The target is a bacterial DUF1499 domain-containing protein.

Target sequence: MVTLMTTNVQPANAESLPPCPAKPNCVSSQATDSHHIEPFRISGEAQASFEKLRNILTQRSDTRLISTNDATIRVEFRTFLGFVDDGLFLLDSANSLIHVRSAARSGYWDLGKNRGRMEEIRRAFTGTTP

Starting nanobody, numbered sequentially along the chain: ELQLVESGGGLVQAGGSLTVSCAASGFTFSKPNMGWSRQAPGKERELVAGIIRSGSTYYADTVKGRFTISRDNAKNTLYLQMNSLKPEDTAMYYCARYVPRRGVPDLIVYWGQGTQVTVSG

Computed backbone of the complex, before any changes:
Amino acid sequence: MVTLMTTNVQPANAESLPPCPAKPNCVSSQATDSHHIEPFRISGEAQASFEKLRNILTQRSDTRLISTNDATIRVEFRTFLGFVDDGLFLLDSANSLIHVRSAARSGYWDLGKNRGRMEEIRRAFTGTTP
Amino acid sequence: ELQLVESGGGLVQAGGSLTVSCAASGFTFSKPNMGWSRQAPGKERELVAGIIRSGSTYYADTVKGRFTISRDNAKNTLYLQMNSLKPEDTAMYYCARYVPRRGVPDLIVYWGQGTQVTVSG
Repeated sequence: MVTLMTTNVQPANAESLPPCPAKPNCVSSQATDSHHIEPFRISGEAQASFEKLRNILTQRSDTRLISTNDATIRVEFRTFLGFVDDGLFLLDSANSLIHVRSAARSGYWDLGKNRGRMEEIRRAFTGTTP
Repeated sequence: ELQLVESGGGLVQAGGSLTVSCAASGFTFSKPNMGWSRQAPGKERELVAGIIRSGSTYYADTVKGRFTISRDNAKNTLYLQMNSLKPEDTAMYYCARYVPRRGVPDLIVYWGQGTQVTVSG
């Protein structure tokens, strides 16, 4: 129904990420407070980029794929101490973004682990080597 | 034995600045995960600033941009520089050391006795 002379793009029907609890052990690209982390940016074809991310995740020794489809990837991250953090990635093809969330299941402060791991994955996803 | 001793608290006017310090002893020191928490009467204790082994820092939204955490590993001392203080910052400030533990999801937390910061005005 939207007919515009400009090239403004309305957001696609992307699912939203669950909100972070009020604890410093969760990051989300859809948060607006200190939980915020940048979404991953796509520079190519959306489904191919999402498959690249899926492959990166499955190659990590700390990561178990729980479920995935064309728009979502759910993983568990196992820390060196044996705890499990939950990862969720949502493809937003209309905006060329992948929204990301990483959260501890328990505890209060994660010592920055969820943010640090997501930045590590971002570096691999953007193709930034050394 | 692990000891954490805070100092430097006091009364300060709104808009002012204050540095609190935490002297740490009794453990092998090489980049401990540490932080400052605060507790006002009737409120839960909240983490306001943290510094982890890598040197990365955390700040609660209510203090970000105004407070700076730092540590001096040679002196085994943790600092919290508090600028642009508000009456809402009034609280007992506690130094803490955080130790990860295999098989248990919560960190072991070692607390100091605290130092009172009171912001008037």

All structures and binding outcomes here were computed, not measured.

The first mutant, Met34Tyr/Ile52Trp, was predicted to bind far more weakly than the starting design, which remained the baseline. The binder's Ile52, in CDR2, had rested against target Trp109 and Leu111, while Met34 only grazed Trp109. The mutant could not be placed reliably on the target. Crowding by either larger ring was a plausible cause.

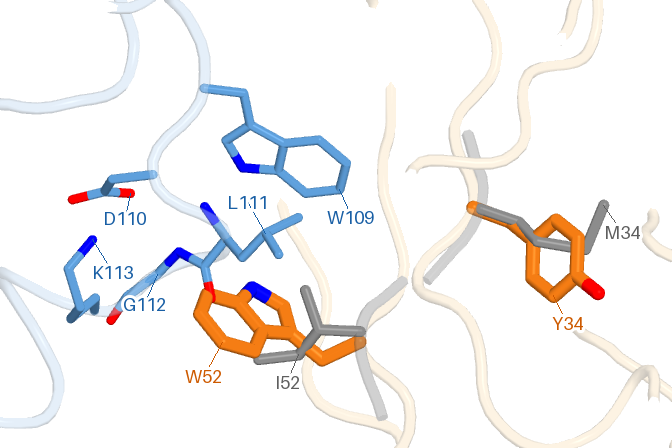
Met34Tyr/Ile52Trp laid onto the baseline pose near target Trp109 and Leu111, with old side chains gray, new ones orange and target residues blue. Throughout, dashed lines are the polar contacts of just the one model drawn; a bond that most other predictions lack is treated as absent in the text.

The modelled outcome of Arg102Phe/Val104Ser was a large improvement. In CDR3, Arg102 had only brushed target Phe80 and Leu81, whereas Phe102 packed against Leu81. Position 104 stayed in marginal contact with target Phe83, and the binder's Pro105 gained a contact with target Gly107. An aromatic ring probably suited this greasy patch better than a charge, though neither substitution was tested alone. Both were carried into the new baseline.

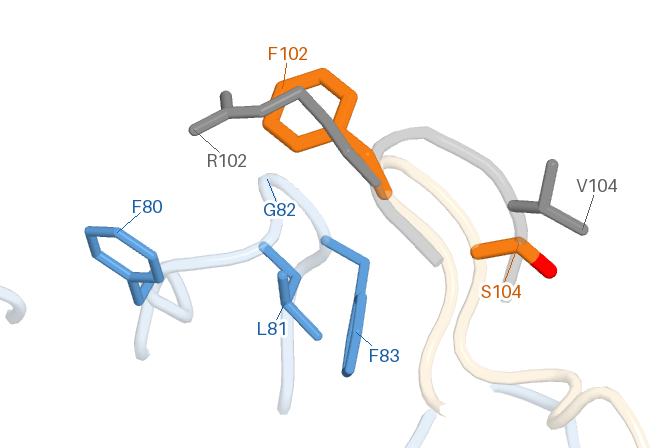
Arg102Phe/Val104Ser beside target Phe80, Leu81 and Phe83.

Carrying Asn33Ile/Arg101Met, the binder formed a much weaker predicted interaction than the baseline. Asn33 in CDR1 had sat against target Leu111, and Arg101 in CDR3 had hardly reached target Leu81. No dependable binding geometry emerged, so the cause stayed unclear, but adding hydrophobic side chains near target leucines was no guarantee of a fit.

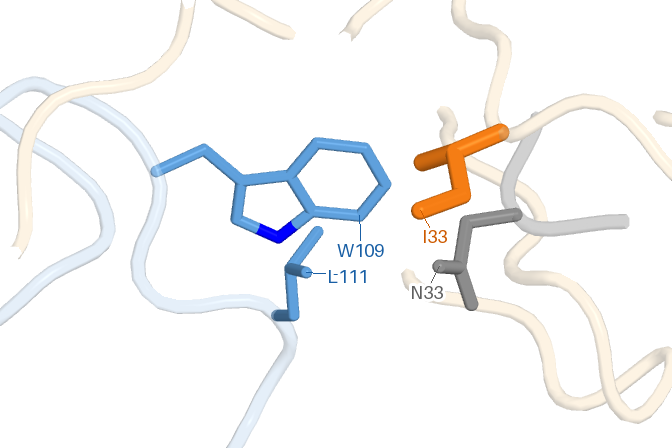
Asn33Ile with target Trp109 and Leu111.

The Gly103Ala/Ser104Asp mutant was expected to show far weaker binding than the baseline. The binder's Gly103 had made a backbone-to-backbone hydrogen bond with target Leu81, which Ala103 merely grazed. Asp104, like the serine, scarcely met target Phe83. Elsewhere, binder Leu47 lost its packing with target Tyr108, and binder Pro105 with target Gly107. Glycine may have allowed a loop shape that alanine resisted, although the new charge could also have contributed.

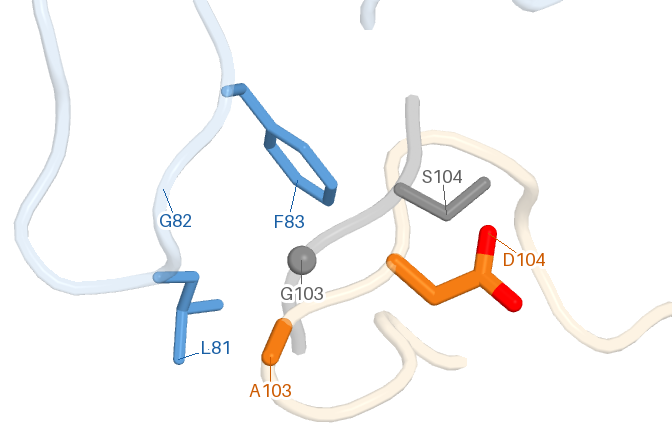
Gly103Ala/Ser104Asp next to target Leu81, Gly82 and Phe83.

For Asn33Ser/Tyr98Ile, the computed result was a large loss. The binder's Asn33 had contacted target Leu111, and Tyr98 in CDR3 had leaned on target Trp109. The mutant had no trustworthy docked position, perhaps because the smaller side chains left these two hydrophobic residues poorly covered.

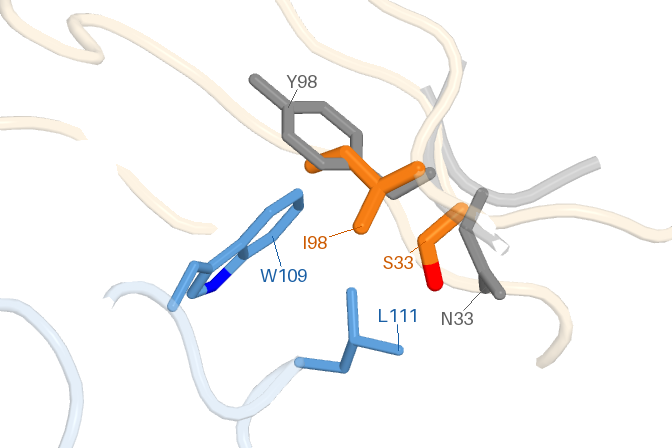
Asn33Ser/Tyr98Ile overlaid on the baseline pose, with target Trp109 and Leu111.

With Met34Val/Gly103Ser, the modelled interaction was weaker than the baseline's. Binder position 34 touched target Trp109 only lightly before and after. Ser103 gave up the backbone hydrogen bond to target Leu81 and just skimmed target Phe83. Alanine and serine mutants had now both lost that bond, suggesting that it depended on glycine's backbone freedom.

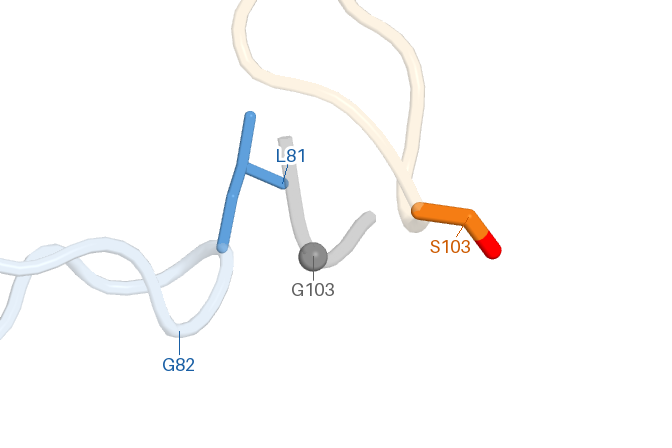
Gly103Ser near target Leu81 and Gly82.

Ser104Asn/Pro105Asn was predicted to bind less well than the baseline. The binder's Asn104 did more than the serine had, hydrogen bonding to the backbone of target Asp110 and contacting target Leu111 and Lys113. Binder Leu47 added a contact with target Pro24 and a backbone hydrogen bond to target Tyr108, and binder Phe102 reached target Phe83.

However, where Pro105 had covered target Phe83, Ser106 and Gly107, Asn105 kept only Phe83. The hydrogen bond from binder Gly103 to target Leu81 also disappeared, as did the packing of binder Leu107 on target Trp109. The loop seemed to have shifted, with the new contacts failing to pay for the old ones.

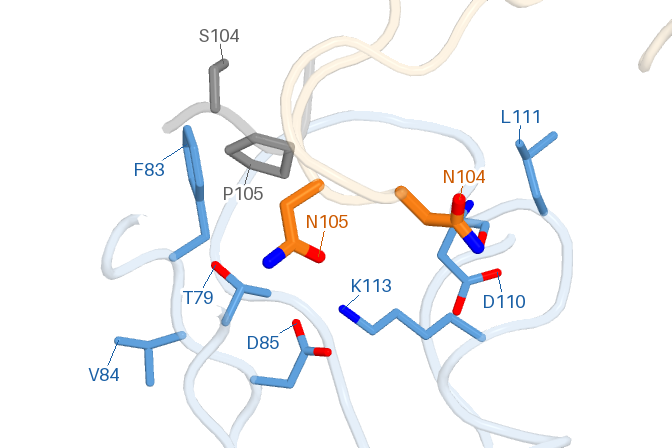
Ser104Asn/Pro105Asn among target Phe83, Asp110, Leu111 and Lys113.

The effect of Phe102Pro/Ser104Val on predicted engagement was a heavy loss. Pro102 still lay against target Leu81, and Val104 remained at the edge of target Phe83. The binder's Pro105 lost target Ser106 and Gly107, while its Asp106 picked up Gly107. Contacts at the substituted positions did not explain the drop; losing the aromatic surface or constraining the backbone might have been responsible.

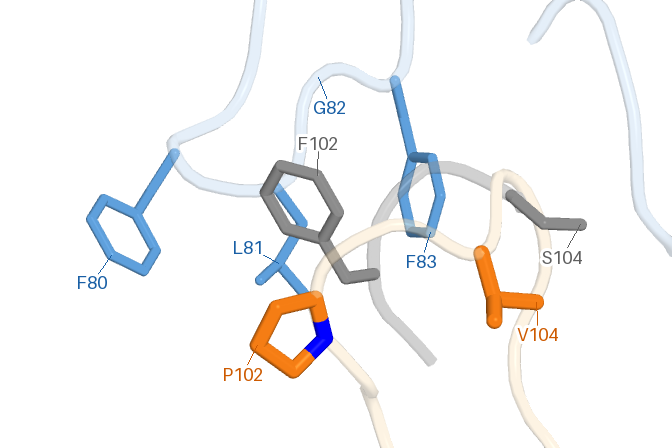
Phe102Pro/Ser104Val facing target Phe80, Leu81 and Phe83.

Bearing Ile52Asn/Pro100Arg, the binder made a far weaker computed interaction than the baseline. Ile52 had covered target Trp109 and Leu111, and Pro100 in CDR3 had met target Leu81. No convincing complex was obtained. Both substitutions put polar groups where nonpolar ones had packed, so either could have been to blame.

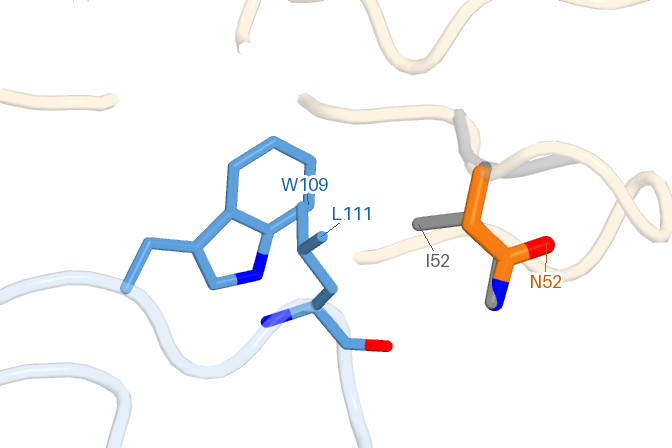
Ile52Asn placed on the baseline pose beside target Trp109 and Leu111.

The Gly50Asn/Ile52Gln mutant was expected to bind much more weakly than the baseline. In CDR2, Gly50 had made glancing contact with target Trp109, next to Ile52's packing on Trp109 and Leu111. The mutant's placement was uncertain. Two amides were presumably poor partners for that hydrophobic surface, and position 50 may have lacked room for a side chain.

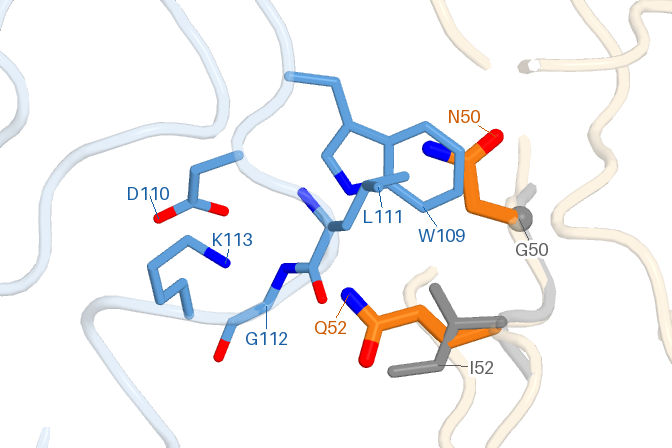
Gly50Asn/Ile52Gln superimposed on the baseline pose, along target Trp109 through Lys113.

The modelled outcome of Ile52Arg/Leu107Met was a steep decline. The binder's Ile52 and Leu107, from CDR2 and CDR3, had each pressed on target Trp109 and Leu111. The mutant gave no reliable pose to inspect. Burying an arginine looked more costly than exchanging leucine for methionine, but the pair did not separate their effects.

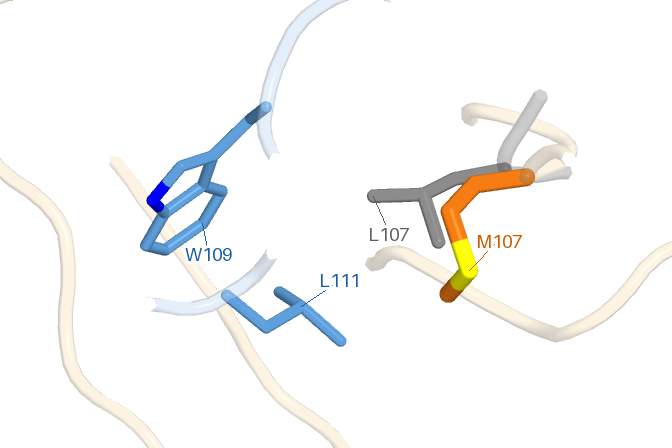
Leu107Met laid onto the baseline pose near target Trp109 and Leu111.

Carrying Pro32Ile/Ile52Thr, the binder engaged the target far less strongly than the baseline in the prediction. Pro32 in CDR1 had made no consistent target contact, and the mutant's own contacts could not be assigned with confidence. Threonine kept isoleucine's branching but was smaller and more polar, which probably suited target Trp109 and Leu111 poorly. An indirect effect through CDR1 remained possible.

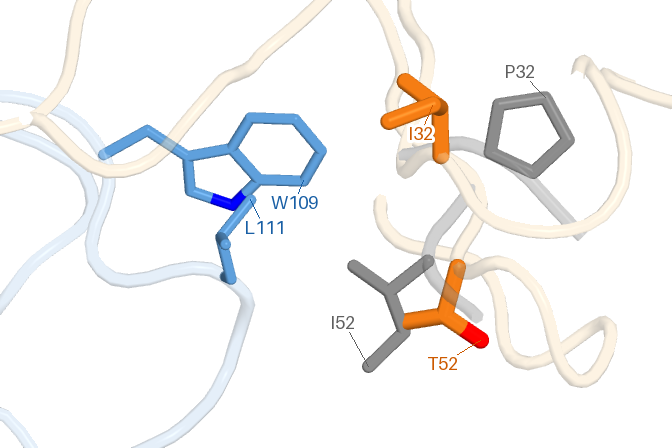
Pro32Ile/Ile52Thr overlaid on the baseline pose, with target Trp109 and Leu111.

Ile52Thr/Phe102Arg was predicted to show much weaker binding than the baseline. It replaced the isoleucine on target Trp109 and Leu111 and the ring on target Leu81, and no credible binding mode remained. The starting design had docked with Arg102, so Thr52 was the likelier reason for the lost pose, though both may have cost affinity.

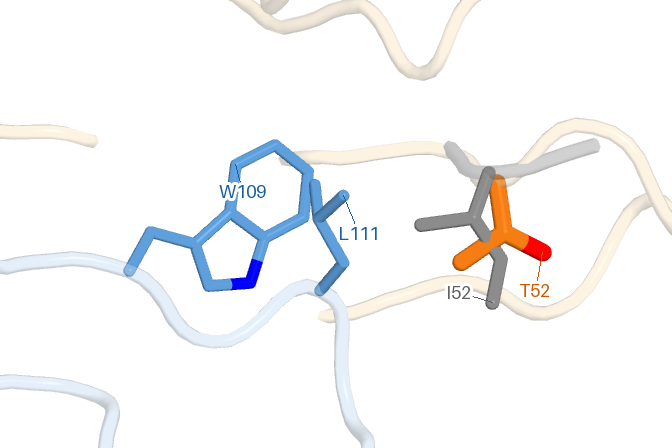
Ile52Thr set on the baseline pose next to target Trp109 and Leu111.

For Tyr58Arg/Tyr98Val, the computed outcome was a large loss of engagement. Tyr58 in CDR2 had lain against target Pro24, and Tyr98 against target Trp109. The mutant could not be docked with confidence. Aromatic faces generally pack well on proline and tryptophan, and both mutants lacking Tyr98 fared badly, although each carried a second substitution.

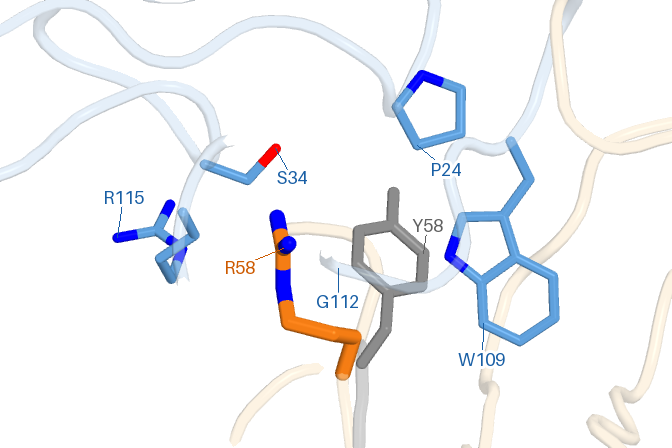
Tyr58Arg superimposed on the baseline pose, with target Pro24, Trp109 and Arg115.

With Pro32Ser/Phe102Trp, the binder formed a stronger predicted interaction than the baseline. Ser32, like the proline, had no persistent target contact, while Trp102 kept the packing on target Leu81. The broader indole may have covered that leucine better, but the contact partners were unchanged and Ser32 could have helped indirectly. Both substitutions were kept.

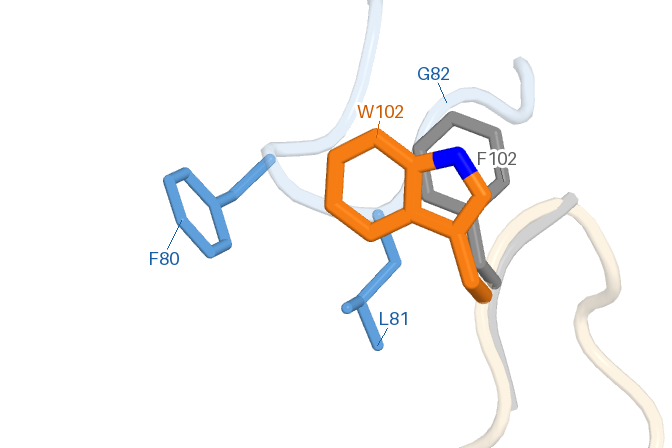
Phe102Trp beside target Phe80, Leu81 and Gly82.

The best design overall was therefore the start plus Pro32Ser/Arg102Trp/Val104Ser. It was predicted to bind far better than the start, with moderate confidence in the modelled interface.

Final sequence: ELQLVESGGGLVQAGGSLTVSCAASGFTFSKSNMGWSRQAPGKERELVAGIIRSGSTYYADTVKGRFTISRDNAKNTLYLQMNSLKPEDTAMYYCARYVPRWGSPDLIVYWGQGTQVTVSG

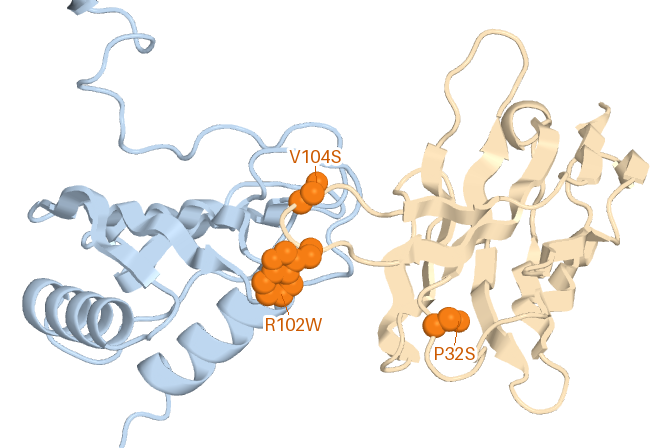
The whole final complex, with the target pale blue, the binder pale orange and the Pro32Ser/Arg102Trp/Val104Ser side chains as orange spheres.

The predictions favored a binder that covered two hydrophobic patches. At the first, target Trp109 was met by binder Leu47, Ile52, Tyr98 and Leu107, and target Leu111 by binder Asn33, Ile52, Pro100 and Leu107. A medium-sized aliphatic residue at 52 and an aromatic one at 98 looked preferable, bearing in mind that substitutions always came in pairs.

At the second patch, target Leu81 and Phe83, the predictions favored a CDR3 with a large aromatic residue at 102, glycine at 103 for the backbone hydrogen bond, and proline at 105, with a small serine accepted at 104. Around the rim, binder Tyr58 rested on target Pro24, and binder Asp61, never varied, hydrogen bonded to target Ser34 despite the like charge of target Asp33 nearby.

The modelled results argued against polar, charged or oversized residues at binder position 52, removing the rings at 98 and 102, and replacing Gly103 or Pro105, even in exchange for new contacts elsewhere.